# Nanobody substitutions against a DUF4286 domain-containing protein

Target, a DUF4286 domain-containing protein from unclassified Ignavibacteriales: MIYYKVNISLNKNIENKWLDWMNKIHVPEVLNTGYFLGHKILKNIQPENDQDKVEYTIMYECESINKYLEYSVKAAPELQKKHTELFKGTFTANREILEAI

Starting nanobody (both chains are numbered sequentially): EVQLVESGGGLVQPGGSLRLSCAASGRISFIADEGWYRQAPGKGRELVAGIITGVGIKGYADSVKGRFTISRDNAKNTLYLQMNSLRPEDTAVYYCAFGTLDDDADYGEGYAYWGQGTLVTVSS

This is the structural model for those sequences.
Amino acid sequence: MIYYKVNISLNKNIENKWLDWMNKIHVPEVLNTGYFLGHKILKNIQPENDQDKVEYTIMYECESINKYLEYSVKAAPELQKKHTELFKGTFTANREILEAI
Amino acid sequence: EVQLVESGGGLVQPGGSLRLSCAASGRISFIADEGWYRQAPGKGRELVAGIITGVGIKGYADSVKGRFTISRDNAKNTLYLQMNSLRPEDTAVYYCAFGTLDDDADYGEGYAYWGQGTLVTVSS
């Protein structure tokens, strides 16, 4: 099992708008690519960092490295572009690939 | 701004070998997932082999495992695909591609780069 982990830091003033869009639009589109088996959205409650920021982790479950690789080239660019078009200047993100042992 | 140029395709007999090269030029400011894809006539592009650049983990399509090897020469900024024991069903246009892991909030565009493709024909 591969986990695609997206760590995202948001301005607090856009948190509700971002959560609504993530749950109603973005995550369904990511799952509809067929490359992932499921997801979780987690709010980071420790460590407490910036008072103007909130931090989230999105975990996507992926059955194999091959499925992740295809996602990263075929689908991710368009989906990331949509996110950035809506939230540019209000977030930072980084990504990690984890393997279940 | 990033350009990918494939080479090394051609006509080869079944059981033969070819080595594909993908030379990358231009600047890429972050981590890339790199790979070789192929498209047979009338079909979609499918992954052949790929590398997650940061950790160097490789993935291979089941149909090519044990026959194809992906590798990278960082000094030449070139991605390779060594194809051994070629079969007629390997006939396709082969493309190299980069996908980017976006670690920068300022990207507003998609981050996939594709080469123009190189034809591999396996036929007696």

All structures and binding effects here come from computation, not from experiment.

## Mutant 1

Q: Would I regret ordering the nanobody with D33->N and E109->D?

A: No, predicted binding improves greatly. In CDR1, N33 keeps the hydrogen bond to target S72 and contact with L69 but lets go of Y68. In CDR3, E109 only grazes target K81, whereas the shorter D109 rests against Q80 and hydrogen-bonds to T84. Nearby, binder D106 gains a backbone pairing with target A93, and binder Y107 reaches target T84 and K88. Either substitution could be responsible. This becomes the template, the best design so far, on which mutants are built.

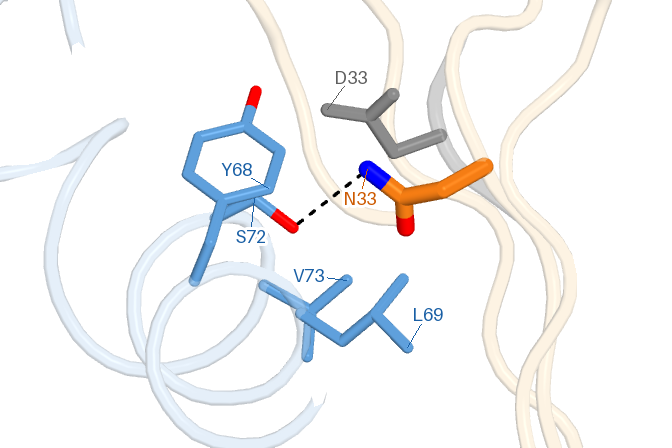
D33->N beside target Y68, L69, S72 and V73, with the old side chain gray, the new one orange and target residues blue. Throughout, dashed lines are the polar contacts of just the one model drawn; some don't hold up in repeat predictions, and the text doesn't count them.

## Mutant 2

Q: I'm worried N33->P and I52->P might wreck binding. Should I be?

A: Yes, binding is predicted to worsen sharply. P33 touches target Y68 and S72 but cannot supply asparagine's hydrogen bond. In CDR2, P52 retains isoleucine's target partners I65, Y68 and L69. Farther off, CDR3 gains contacts through T100 but loses backbone bonds to target A93 and R95. The rigid prolines may shift how the loops sit.

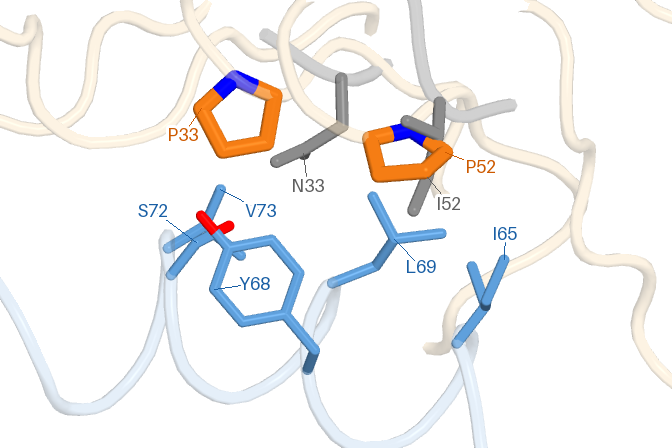
N33->P and I52->P with target I65, Y68, L69 and S72.

## Mutant 3

Q: Do N33->D and T53->V reduce binding?

A: Yes, the computed reduction is large. D33 recovers its hydrogen bond to target Y68, yet binder Y107 loses target T84, K88 and G89. CDR2 position 53 makes no lasting contact either way. Perhaps a neutral amide suits the spot beside target L69 better than a charge, though V53 could be disturbing its own loop.

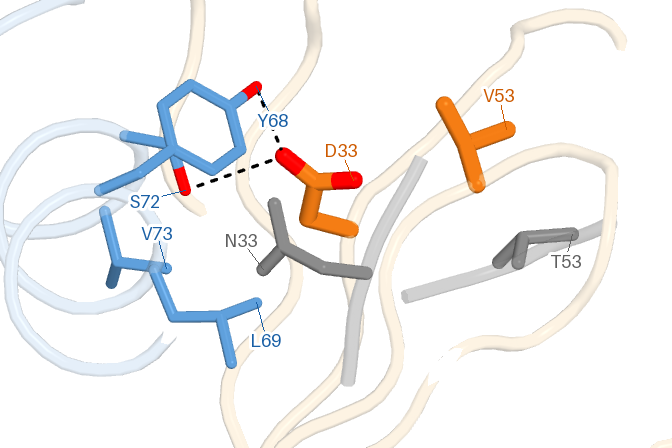
N33->D and T53->V, with target Y68, L69, S72 and V73.

## Mutant 4

Q: Are G110->V and A112->L a purchase I'd regret?

A: Probably; modelled binding gets worse. In CDR3, V110 preserves the backbone bond to target Q80, and L112 adds target P77 to alanine's contact with V73. These contacts don't explain the decline.

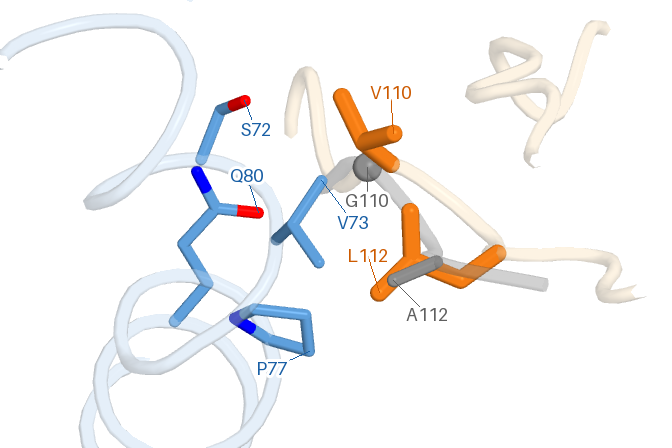
G110->V and A112->L near target V73, P77 and Q80.

## Mutant 5

Q: Should I worry that G59->L and G108->W might wreck binding?

A: Yes, the prediction is far worse, with no reliable binding arrangement. In the template, G59 in CDR2 brushes target N66, and the G108 backbone in CDR3 bonds to target R95. Either site may lack room for a large side chain.

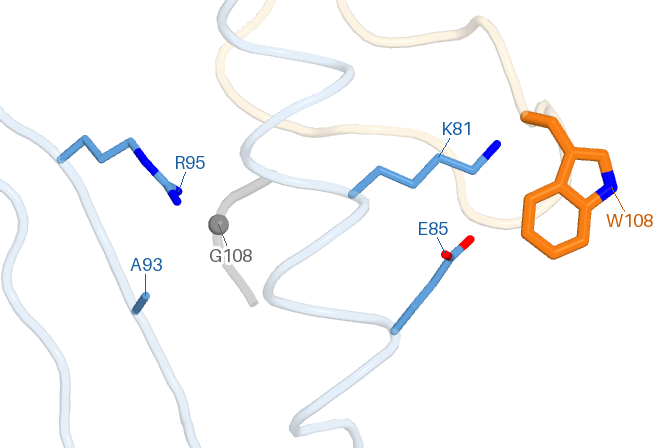
G108->W overlaid on the template's pose, with target K81, E85, A93 and R95.

## Mutant 6

Q: Do D106->I and Y111->E weaken binding?

A: Yes, considerably, in the prediction. I106 merely skims target F91 and T92, and the backbone pairing with target A93 passes to binder A105. Binder Y107 loses target G89, F91 and R95. Position 111 stays marginal to target P77. CDR3 appears to slip along the target's strand.

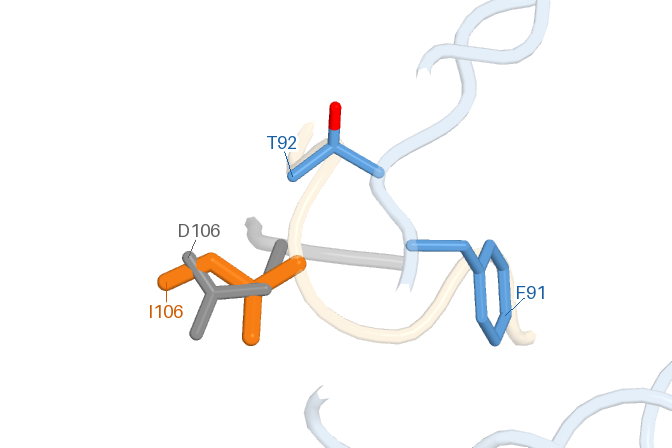
D106->I beside target F91 and T92.

## Mutant 7

Q: Would I be sorry to order D109->Y with Y111->F?

A: Probably; expected binding declines. Y109 spreads over target Q80, K81 and T84 but forfeits aspartate's hydrogen bond to T84, while F111 still hardly reaches target P77. Binder D106 loses target A93, and binder Y107 loses target T84 and G89. The ring at 109 may displace its neighbors.

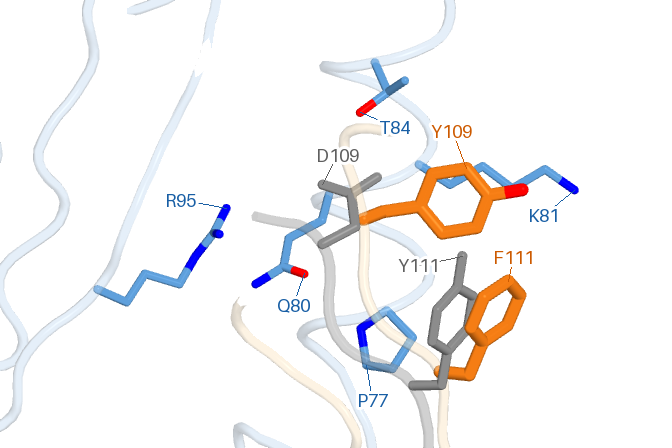
D109->Y and Y111->F with target P77, Q80, K81 and T84.

## Mutant 8

Q: I fear I52->L and D106->P might ruin binding. Will they?

A: No, predicted binding is about the same. Leucine covers the same hydrophobic patch as isoleucine: target I65, Y68 and L69. P106 touches target T92 and keeps the A93 backbone pairing, so that bond apparently needs no aspartate. The template stays.

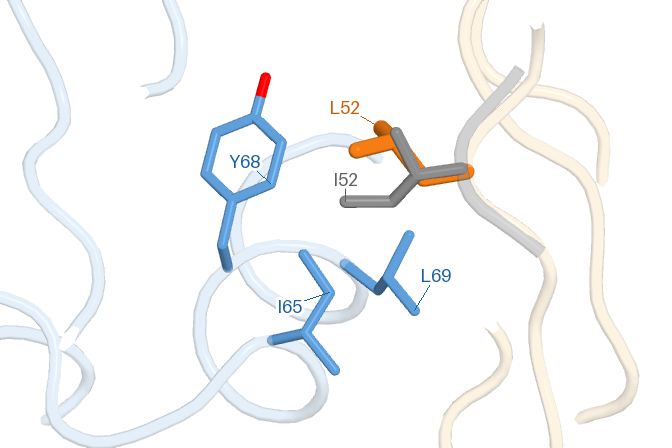
I52->L against target I65, Y68 and L69.

## Mutant 9

Q: Do G59->R and D106->N reduce binding?

A: Yes, predicted binding falls steeply, and no trustworthy pose emerges. Position 106 bonds to target A93 through its backbone, which asparagine could also do. Suspicion therefore falls on arginine crowding the space near target N66, although neither substitution is tested alone.

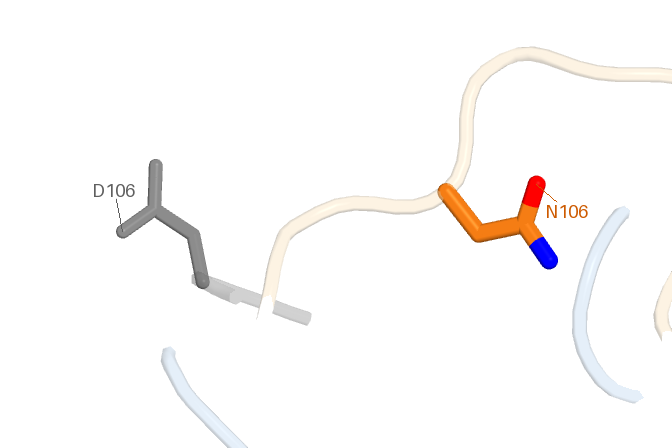
D106->N overlaid on the template's pose, with no target residue near enough to draw.

## Mutant 10

Q: Is L101->P with D109->K an order I'd regret?

A: Probably; computed binding is much worse. In CDR3, L101 lies against target R95, but P101 scarcely reaches it. K109 gives up target Q80 and T84, possibly repelled by nearby K81 and R95. Binder D102 gains a backbone bond to target R95, but binder D106 and Y107 lose their bonds to the strand.

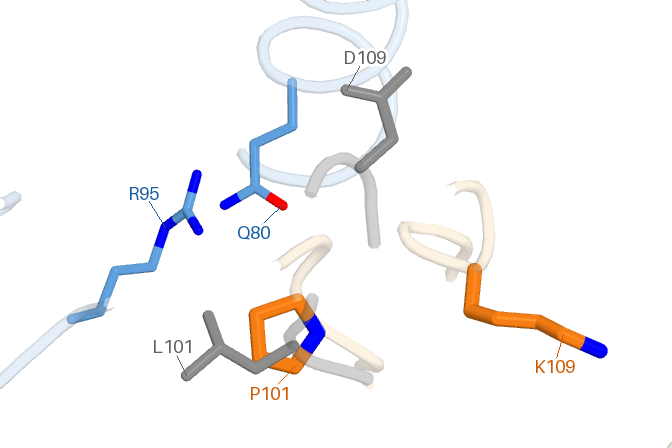
L101->P and D109->K near target Q80 and R95, with the template overlaid on the new pose.

## Mutant 11

Q: Could G108->R and A112->G wreck binding?

A: Yes, a large loss is predicted. R108 lacks glycine's backbone bond to target R95 and finds no stable partner. G112 has no methyl group to offer target V73, and binder D106 separates from target A93. As with tryptophan, bulk at 108 may keep the loop from settling.

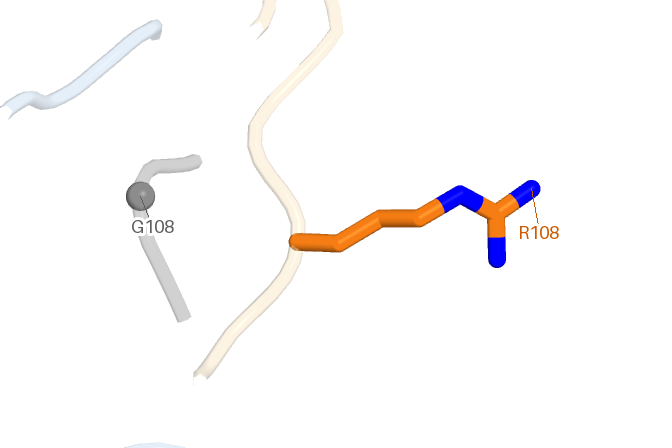
G108->R with the template overlaid on the new pose and no target residue within drawing range.

## Mutant 12

Q: Do G59->E and Y111->F lower binding?

A: Yes, the modelled result is far worse, and the binder's placement is uncertain. Y111 has little target contact to lose. Hydrophobic, positive and negative replacements for G59 now all accompany an unreliable pose, suggesting that the site near target N66 needs glycine's small size or flexibility.

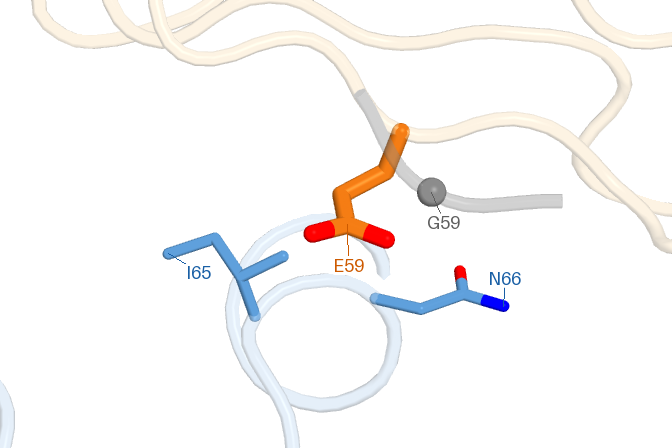
G59->E near target I65 and N66.

## Mutant 13

Q: Would I regret ordering Y107->Q and A112->I?

A: Probably; predicted binding drops a long way. Y107 nestles against target T84, K88 and F91 and bonds to G89 and R95; Q107 holds none of these. I112 still meets target V73, but binder D106 and D109 lose target A93 and Q80, respectively. Either the missing ring or added bulk at 112 could unseat CDR3.

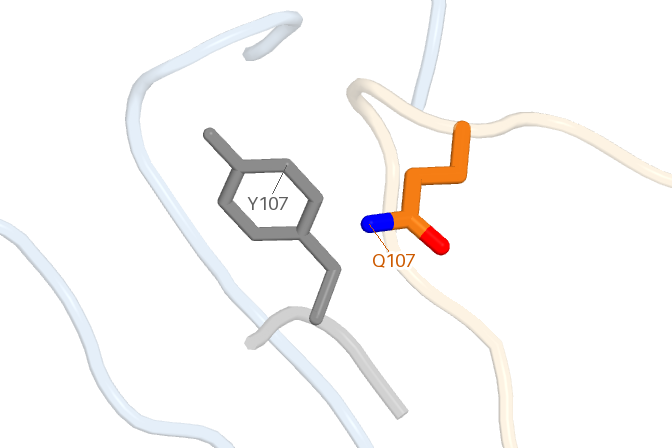
Y107->Q with the template overlaid on the new pose and no target residue close enough to show.

## Mutant 14

Q: I'm worried G99->V and D106->Q might wreck binding. Should I be?

A: No, they are predicted to enhance it, and this becomes the template. In CDR3, G99 hardly reaches target V73, whereas valine sits against it, plausibly burying more hydrophobic surface. Q106 retains the backbone pairing with target A93 and adds contact with T92. Their separate contributions are unknown.

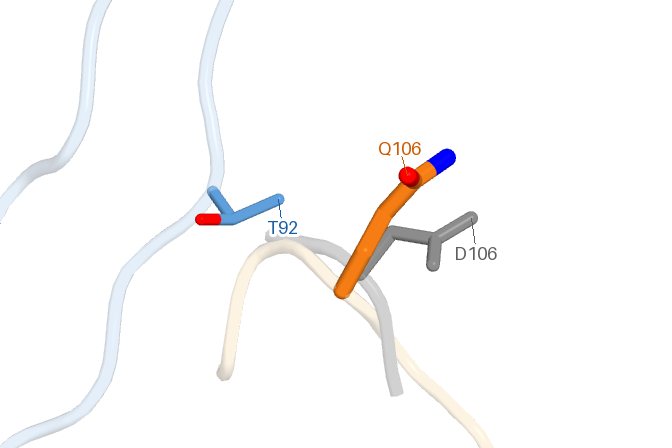
D106->Q beside target T92.

## Mutant 15

Q: Do I57->V and D109->N reduce binding?

A: No, computed binding holds, and the template stays. In CDR2, the smaller V57 still touches target I65. N109 reproduces aspartate's contact with target Q80 and hydrogen bond to T84, suggesting that a short polar side chain matters more here than negative charge.

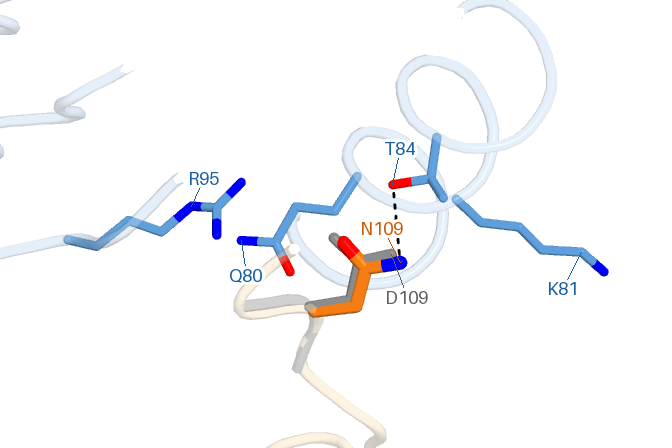
D109->N among target Q80, K81, T84 and R95.

## Mutant 16

Q: Would ordering I52->Y and D109->P be a mistake?

A: Probably; expected binding is much poorer. Y52 keeps target Y68 but trades I65 for I97. P109 touches target Q80 and T84 without the hydrogen bond. Binder Q106 and framework L47 lose backbone bonds to target A93 and E70, respectively, so the disturbance seems to span the interface.

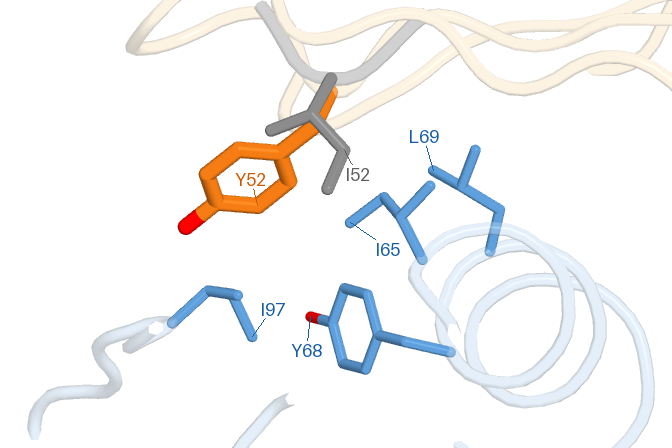
I52->Y with target I65, Y68, L69 and I97.

## Mutant 17

Q: Should I fear for binding with K58->Q and Y107->D?

A: No, the prediction is roughly unchanged, and the template stays. In CDR2, Q58 just brushes target I65, where lysine has no lasting contact. D107 gives up target K88 and G89 but retains T84, F91 and the backbone bond to R95. The ring thus looks dispensable here, which casts more suspicion on I112 in mutant 13, although the templates differ.

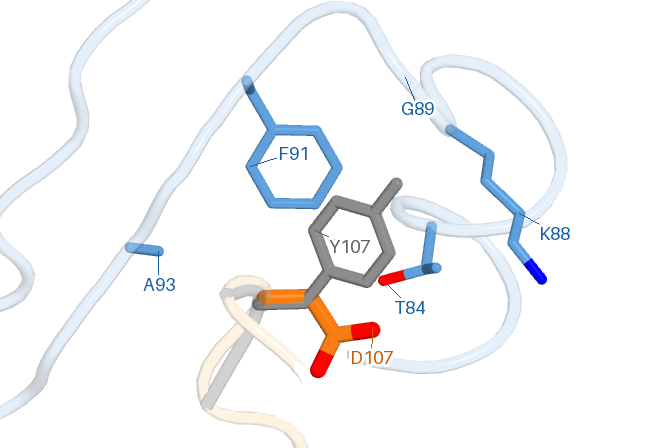
Y107->D with target T84, K88, G89, F91 and A93.

## Mutant 18

Q: Do G50->N and A112->L weaken binding?

A: Yes, severely in the prediction, which yields no dependable pose. G50 in CDR2 lies at the edge of contact with target L69, and A112 touches target V73. L112 allows a pose in mutant 4, so crowding by N50 is plausible, as is a clash between L112 and binder V99.

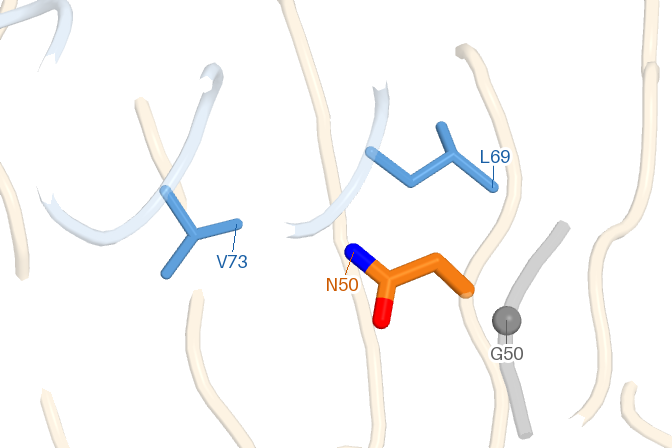
G50->N near target L69 and V73.

## Mutant 19

Q: Are G110->S and Y111->T something I'd regret ordering?

A: No, predicted binding improves, making this the new template. S110 keeps glycine's backbone bond to target Q80 and also bonds to it through a hydroxyl, which valine in mutant 4 lacks. T111 grazes target P77, where tyrosine has no stable contact. Binder G108 gains a backbone pairing with target A93, while framework Y37 loses target K74. The serine bond is a plausible cause, but T111 may contribute.

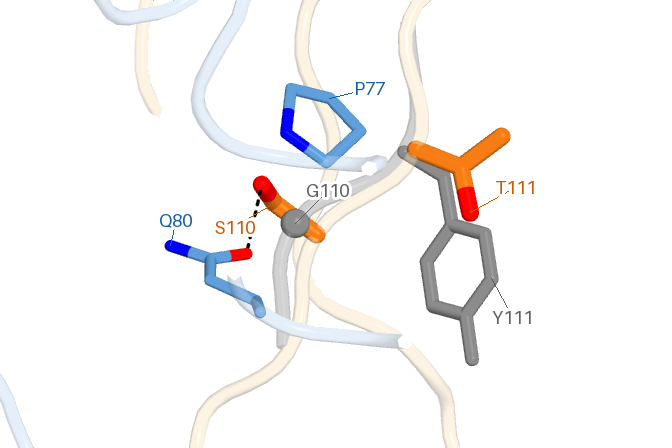
G110->S and Y111->T beside target P77 and Q80.

## What the predictions favor

Mutant 19 is the best design overall, with a confidently modelled interface and far better predicted binding than the start. It carries D33->N, G99->V, D106->Q, E109->D, G110->S and Y111->T.

Final sequence: EVQLVESGGGLVQPGGSLRLSCAASGRISFIANEGWYRQAPGKGRELVAGIITGVGIKGYADSVKGRFTISRDNAKNTLYLQMNSLRPEDTAVYYCAFVTLDDDAQYGDSTAYWGQGTLVTVSS

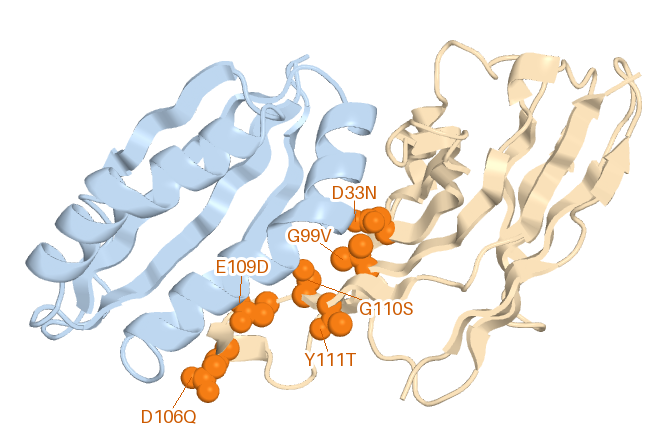
The final complex, with the target pale blue, the binder pale orange and side chains that differ from the start as orange spheres.

Because substitutions come in pairs, each preference is an inference. On the target's helical surface, the predictions favor aliphatic side chains at binder 52 and 57 for the I65, Y68 and L69 patch, and a neutral amide at binder 33 for target S72. Binder V99, A112, Y37 and W114 surround target V73. Framework R45, L47 and Y60, never varied, make backbone bonds to target K74, E70 and N66, respectively.

In CDR3, the predictions favor keeping the backbone of 106 to 108 against target A93 and R95. That works with glutamine, aspartate or proline at binder 106, tyrosine or aspartate at 107, and glycine at 108. Short polar side chains come next: aspartate or asparagine at binder 109 for target T84, and serine at binder 110 for target Q80, followed by threonine at 111.

The predictions disfavor replacing binder G59 and, less certainly, G50, G108 or A112. Prolines at binder 33, 52, 101 and 109, tyrosine at 52 or 109, isoleucine at 106, glutamine at 107 and lysine at 109 also appear only in poorer designs. Above all, avoid trading CDR3's hold on the target strand for extra contact elsewhere.